Q: The target is the ferric uptake regulation protein from Alphaproteobacteria.

Target sequence: MSLKKNNETHANKVYNFLKKKKKPLSAYEILKELASEGISAPTTIYRALNKLVSNGLIHKIESLNAWTVCCGNHDNKVPIFEICKSCGNVTEHLDINIANSIKSLSEKTGFLADNPIFEIHGQCNDCI

Starting minibinder: GRKYEIILYLKDPNYGPIPVRVDFTSKNKFTYKLLIKFIYKAIKRMEEILLRLRRRRRRRRRQ

Predicted complex (target, then binder):
Amino acid sequence: MSLKKNNETHANKVYNFLKKKKKPLSAYEILKELASEGISAPTTIYRALNKLVSNGLIHKIESLNAWTVCCGNHDNKVPIFEICKSCGNVTEHLDINIANSIKSLSEKTGFLADNPIFEIHGQCNDCI
Amino acid sequence: GRKYEIILYLKDPNYGPIPVRVDFTSKNKFTYKLLIKFIYKAIKRMEEILLRLRRRRRRRRRQ
């Protein structure tokens, strides 16, 4: 009873590829890998990435100009990405208490932290 | 010691994401508890920096 695999939307193809790789990928890396599946235009890749970000399925890691899959439910939590400078490994943490501190920061300073994300660059214990 | 760079991206109404960076050095292992401690310290430093910038903008407008 195996059914023929249905064609996926461009966003679904990008999402499934990111899930498979389990590491942040740049738009160029995604485009290169999905060109054989008929996705050859950079604008198509960016449109898919923006849709996935707006749906909360992936995050953009601004310092790497790359995208990675969310590891869990983000309701009222702030993502924290630990990025190893040596090996490039990325680990996501979610924290609810930090979200309250960020709201306070925004209220006190007048700077908006809409959908705040922490990116921590350092050296992981495996790369010592 | 080990060096950490913590970046919080703030959204400015007129511009896209703006990074606020804080650096730390620590002798300790890179653990989640240590990470959280540094994030709270970074938030406090970011608050101080941003409040100074807000005060400078107010003084310029009044002059």

A: All structures and effects on binding here are model predictions, with no assay behind them.

Q: Leu50, in the binder's helix, rests against target Leu105, Thr109 and Phe111. Evaluate the predicted effect of p.Leu50Arg on affinity.

A: Predicted affinity falls sharply, and the starting design remains the incumbent. The model cannot place this candidate with confidence. The largely hydrophobic patch probably offers nothing to offset burying a charge.

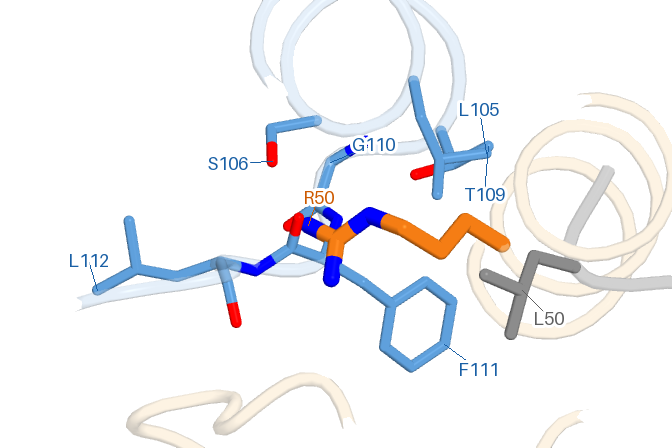
Binder p.Leu50Arg, laid onto the earlier pose near target Leu105, Thr109 and Phe111, with the old side chain gray, the new one orange and target residues blue. Here and below, any dashes link polar atoms that lie close in one sampled model; the description keeps to bonds found in a majority of the models.

Q: Ile43, in the same helix, touches target Ser101, Ile102 and Phe118. Would you expect p.Ile43Met to loosen the binder's hold?

A: No, the predicted hold is about the same, so the incumbent stays. Methionine reaches the same partners, although binder Leu8 and Lys11 lose some contacts. A flexible hydrophobic side chain seems an adequate substitute.

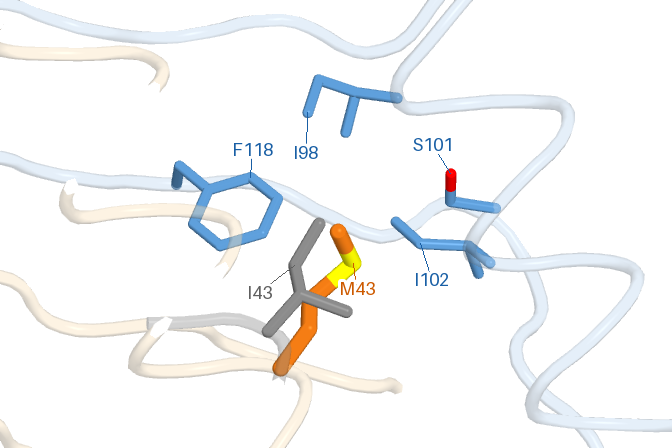
Binder p.Ile43Met beside target Ser101, Ile102 and Phe118.

Q: Ile6, in the binder's first strand, lies against target Phe118 and Ile120. Is p.Ile6Val neutral for predicted binding?

A: No, it is predicted to help, and this candidate becomes the incumbent. Valine keeps both partners, and binder Ile7 now touches target His121, while a few contacts elsewhere disappear. Valine retains the β-branching that suits a strand, and its smaller size may let the paired strands settle together.

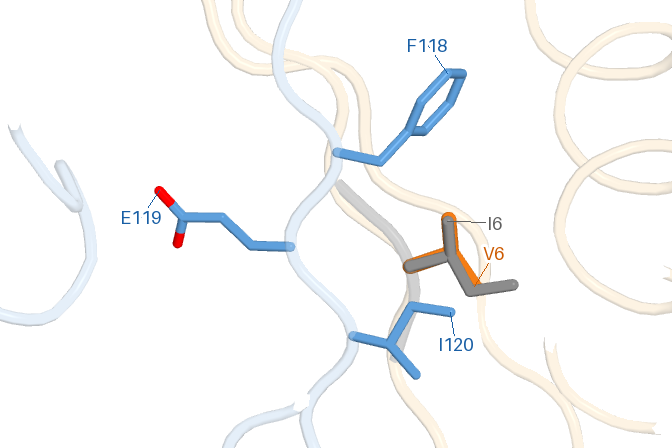
Binder p.Ile6Val beside target Phe118, Glu119 and Ile120.

Q: Phe38, in the binder's helix, has no steady contact with the target. How does p.Phe38Leu affect modelled affinity?

A: Modelled affinity increases, and the mutation joins Val6 in the incumbent. Leucine makes no lasting target contact either, so the interface doesn't explain the gain. Its strong helix preference or its fit within the binder might contribute.

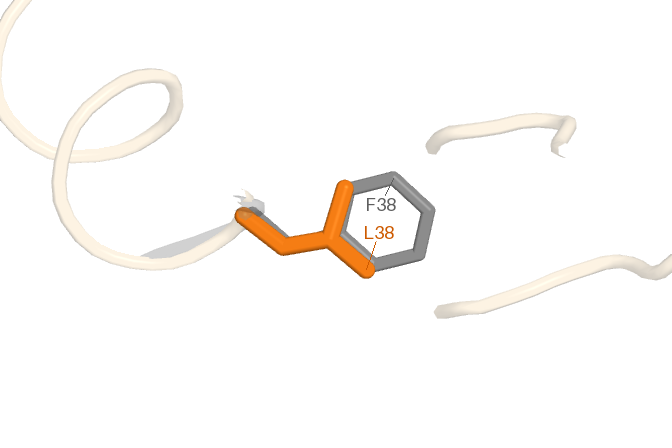
Binder p.Phe38Leu, with no target residue close enough to draw.

Q: In the binder's helix, Leu35 touches target Ile80 and Ile120, and Arg54 touches target Thr109. Would you expect p.Leu35Met/p.Arg54Leu to weaken the hold?

A: No, the computed hold hardly changes, and neither mutation is kept. Met35 retains its partners and adds target His93, while Leu54 only grazes Thr109. Binder Leu38 replaces Ile39 against target Ile120. The mutations could each be harmless or could offset one another.

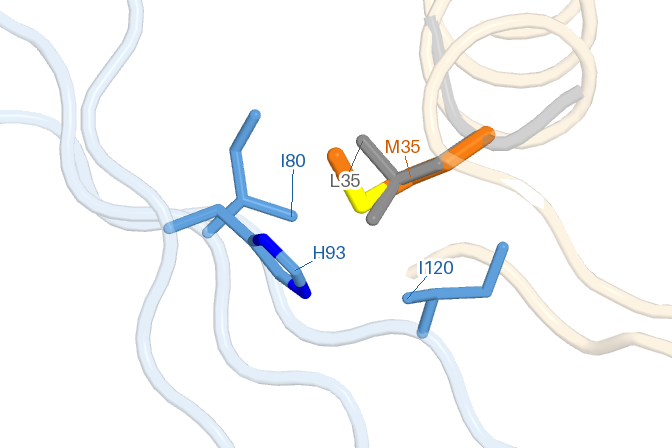
Binder p.Leu35Met beside target Ile80, His93 and Ile120.

Q: Binder Ile7, in the first strand, pairs its backbone with target Glu119 and touches His121. Is p.Ile7Thr a neutral change in the predictions?

A: Yes, essentially neutral, and the incumbent stands. Threonine keeps the backbone hydrogen bond but loses His121, while binder Glu5 gains a salt bridge to target Lys85. This position seems to tolerate some polarity, plausibly because its neighbors are polar.

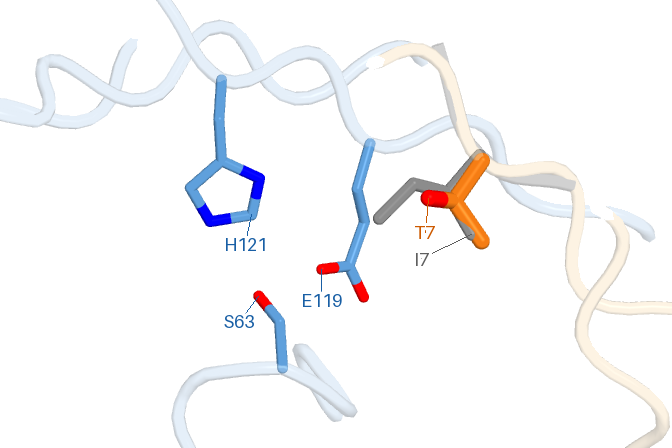
Binder p.Ile7Thr beside target Ser63, Glu119 and His121.

Q: In the incumbent, the helix's Ile43 rests on target Phe118. Evaluate the predicted effect of p.Ile43Asn.

A: Predicted affinity drops steeply, and the candidate is discarded. No reliable bound arrangement emerges. Since methionine is tolerated here, the likely problem is putting a short, polar amide, which also suits helices poorly, into a hydrophobic site.

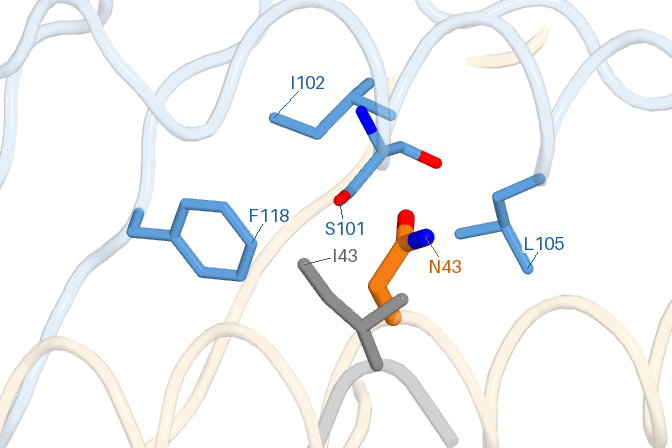
Binder p.Ile43Asn, laid onto the earlier pose near target Ile102, Leu105 and Phe118.

Q: A helical turn away, binder Ile39 nestles among target Ile80, Ile98, Phe118 and Ile120. Would you expect p.Ile39Met to loosen the hold?

A: Yes, the modelled hold loosens, so Ile39 stays. Methionine loses Ile120 while keeping the rest, and binder Ile43 picks up target Ile98. A compact, branched side chain may fill this hollow better than a long, flexible one.

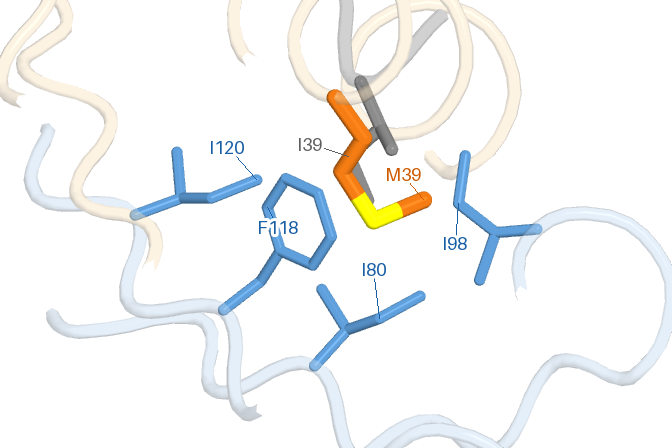
Binder p.Ile39Met among target Ile80, Ile98, Phe118 and Ile120.

Q: Leu8, in the binder's first strand, touches target Phe118. Is p.Leu8Ile neutral for predicted binding?

A: No, it is predicted to be strongly detrimental, and it is dropped. Isoleucine still touches Phe118, but binder Val6 and Met46 lose that ring, and binder Leu35 loses target Ile80. Moving the branch next to the backbone may disturb the surrounding packing, even though the side chain's volume barely changes.

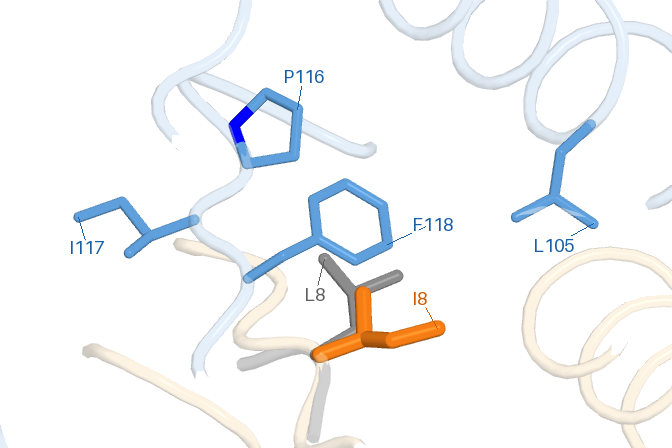
Binder p.Leu8Ile beside target Leu105, Pro116 and Phe118.

Q: Binder Leu8 still rests on target Phe118, and Pro17, in the binder's second strand, touches target Glu62. What does p.Leu8Met/p.Pro17Leu do to computed affinity?

A: Computed affinity increases, and both mutations enter the incumbent. Each new residue keeps its predecessor's partner. Binder Tyr9 gains contact with target Ile117 and a hydrogen bond to Glu119, binder Tyr32 moves from target His93 to Ile96, and binder Val6 and Ile7 give up some packing. Methionine may adapt well to a crowded site, and replacing proline may regularize the strand, but neither mutation can be credited alone.

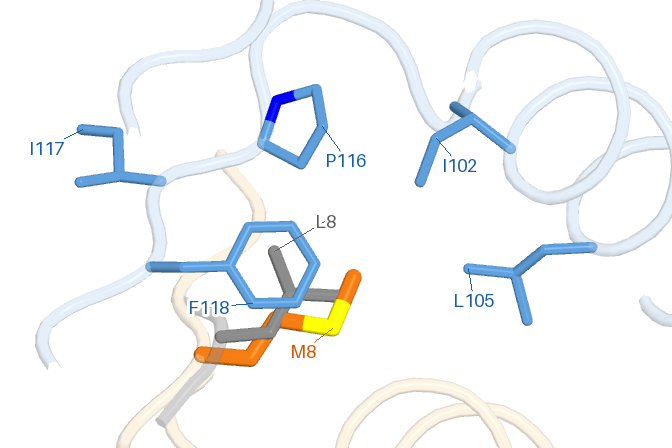
Binder p.Leu8Met beside target Ile102, Leu105, Pro116 and Phe118.

Q: Arg57, late in the binder's helix, leans on target Phe111. Would you expect p.Arg57Tyr to weaken the hold?

A: No, the predicted hold is much the same, and the incumbent is retained. Tyrosine finds no stable partner, and binder Tyr9 loses its hydrogen bond to target Glu119. However, binder Pro13, Ile18 and Met46 reach target Leu112, Phe111 and Leu105, respectively, which may compensate.

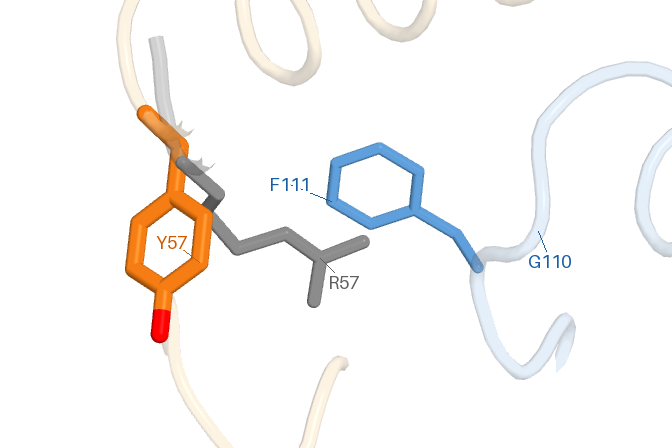
Binder p.Arg57Tyr near target Gly110 and Phe111.

Q: Met8, in the binder's first strand, touches target Phe118. Is p.Met8Phe neutral in the predictions?

A: No, predicted binding is far worse, so Met8 stays. The new ring actually reaches further, touching target Ile102, Leu105 and Pro116 as well as Phe118, while binder Tyr9, Tyr32 and Leu35 rearrange their contacts. Together with the isoleucine result, this suggests a shape-sensitive site that accommodates leucine or methionine better than β-branching or a rigid ring.

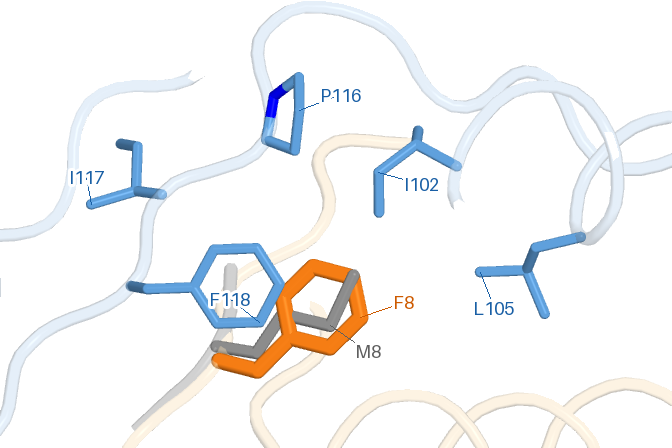
Binder p.Met8Phe among target Ile102, Leu105, Pro116 and Phe118.

Q: Next door, binder Ile7 makes its backbone hydrogen bond with target Glu119. Evaluate the predicted effect of p.Ile7Val.

A: Predicted affinity decreases, and the incumbent keeps Ile7. The backbone bond survives, but binder Tyr9 loses its bond to Glu119, and packing shifts around binder Leu35 and Ile39. The contacts don't clearly explain the loss: similarly sized threonine is tolerated on an earlier incumbent, and the neutral p.Arg57Tyr loses the same Tyr9 bond.

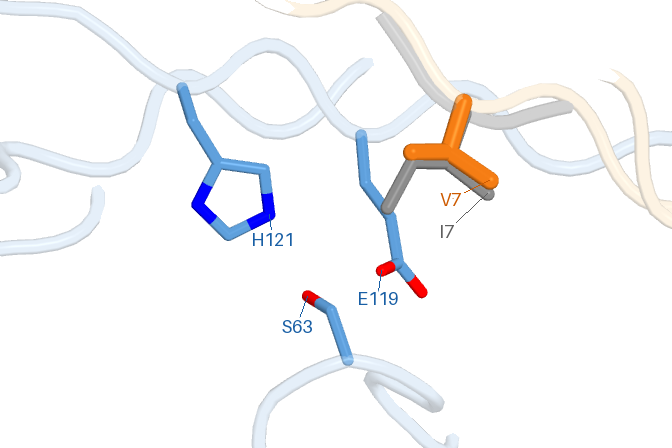
Binder p.Ile7Val beside target Ser63, Glu119 and His121.

Q: Arg54, in the binder's helix, now hydrogen-bonds to the backbone of target Lys108. Would you expect p.Arg54Leu alone to loosen the hold?

A: Yes, the computed hold loosens, and Arg54 stays. Leucine touches target Thr109 but cannot replace the hydrogen bond, which probably helps anchor the end of that target helix. The neutral p.Leu35Met/p.Arg54Leu starts from an incumbent lacking this bond, and its other mutation could also mask a cost.

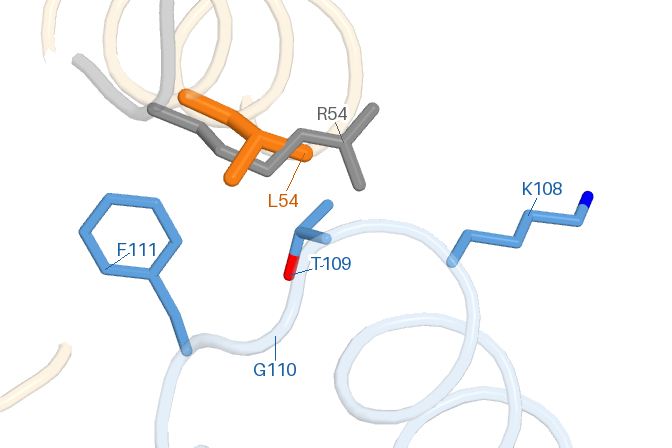
Binder p.Arg54Leu near target Lys108, Thr109 and Phe111.

Q: Leu17, in the binder's second strand, touches target Glu62, while the helix's Ile43 touches target Ile102 and Phe118. Is p.Leu17Lys/p.Ile43Met neutral for modelled binding?

A: No, it is modelled as detrimental, and neither mutation is kept. Lys17 forms a salt bridge with Glu62, and Met43 adds target Ile98 and Ser101, but binder Tyr9 loses its Ile117 contact and its Glu119 hydrogen bond. Because p.Ile43Met alone is neutral on the starting design, lysine is the likelier cause, though the changed background leaves doubt. A surface salt bridge may not repay the disturbance nearby.

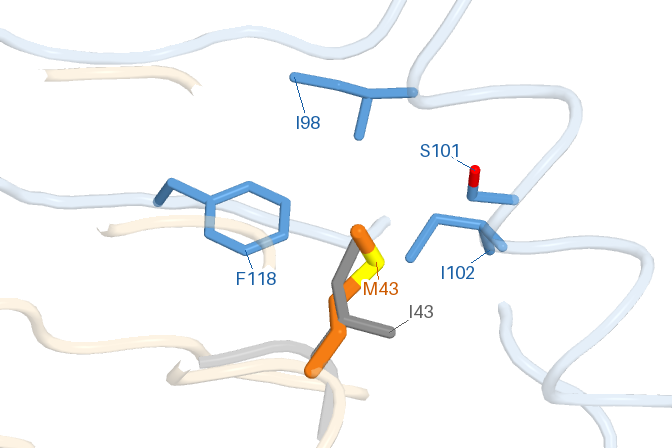
Binder p.Ile43Met beside target Ile98, Ser101, Ile102 and Phe118.

Q: Lys3, early in the binder's first strand, hydrogen-bonds through its backbone to target Lys85. How does p.Lys3Glu affect predicted affinity?

A: There is no discernible effect on predicted affinity, and the incumbent stands. Glutamate keeps the bond and forms no salt bridge with Lys85. Reversing the charge probably matters little because the contact runs through the backbone.

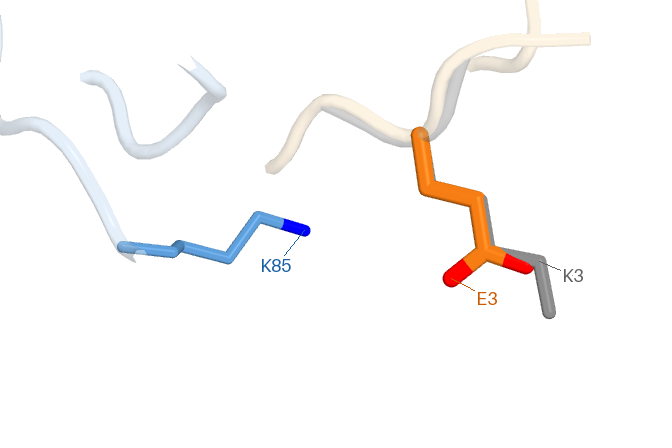
Binder p.Lys3Glu beside target Lys85.

Q: Which design comes out best overall?

A: The one carrying p.Ile6Val/p.Leu8Met/p.Pro17Leu/p.Phe38Leu. It is predicted to bind far better than the starting design, with a confidently modelled interface.

Final sequence: GRKYEVIMYLKDPNYGLIPVRVDFTSKNKFTYKLLIKLIYKAIKRMEEILLRLRRRRRRRRRQ

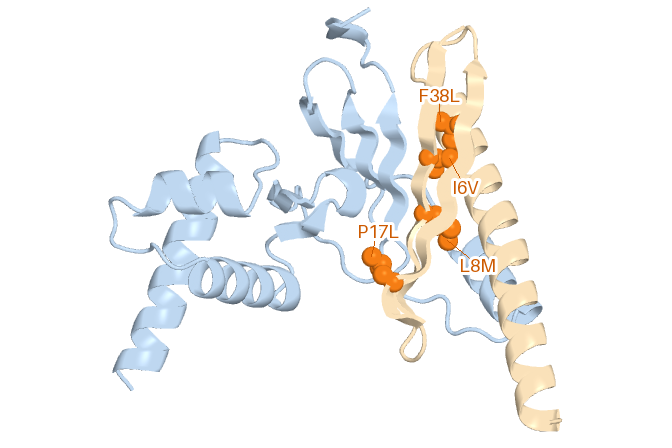
The final complex, with the target pale blue, the binder pale orange and the side chains that differ from the start as orange spheres.

Q: What does this target want from a binder?

A: The predictions favor a strand and a helix working together. Binder Glu5, Ile7 and Tyr9 pair their backbones with target His121, Glu119 and Ile117, while the helix covers the hydrophobic surface running from target Ile80 past Phe118 to Leu105 and Phe111.

On the binder's strands, they favor small valine at position 6, isoleucine over valine at 7, and methionine at 8 together with leucine at 17. Along its helix, they favor branched isoleucine at 39, hydrophobic isoleucine or methionine at 43, leucine at 50, and arginine at 54 to reach the backbone of target Lys108. Leucine at 38 is predicted to help without touching the target, and binder positions 3 and 57 tolerate the substitutions tried.

The largest predicted losses come from polar asparagine at binder position 43, charged arginine at 50, and isoleucine or phenylalanine at 8. Those are the changes to avoid, and extra contacts or a new salt bridge are not enough on their own to improve predicted binding.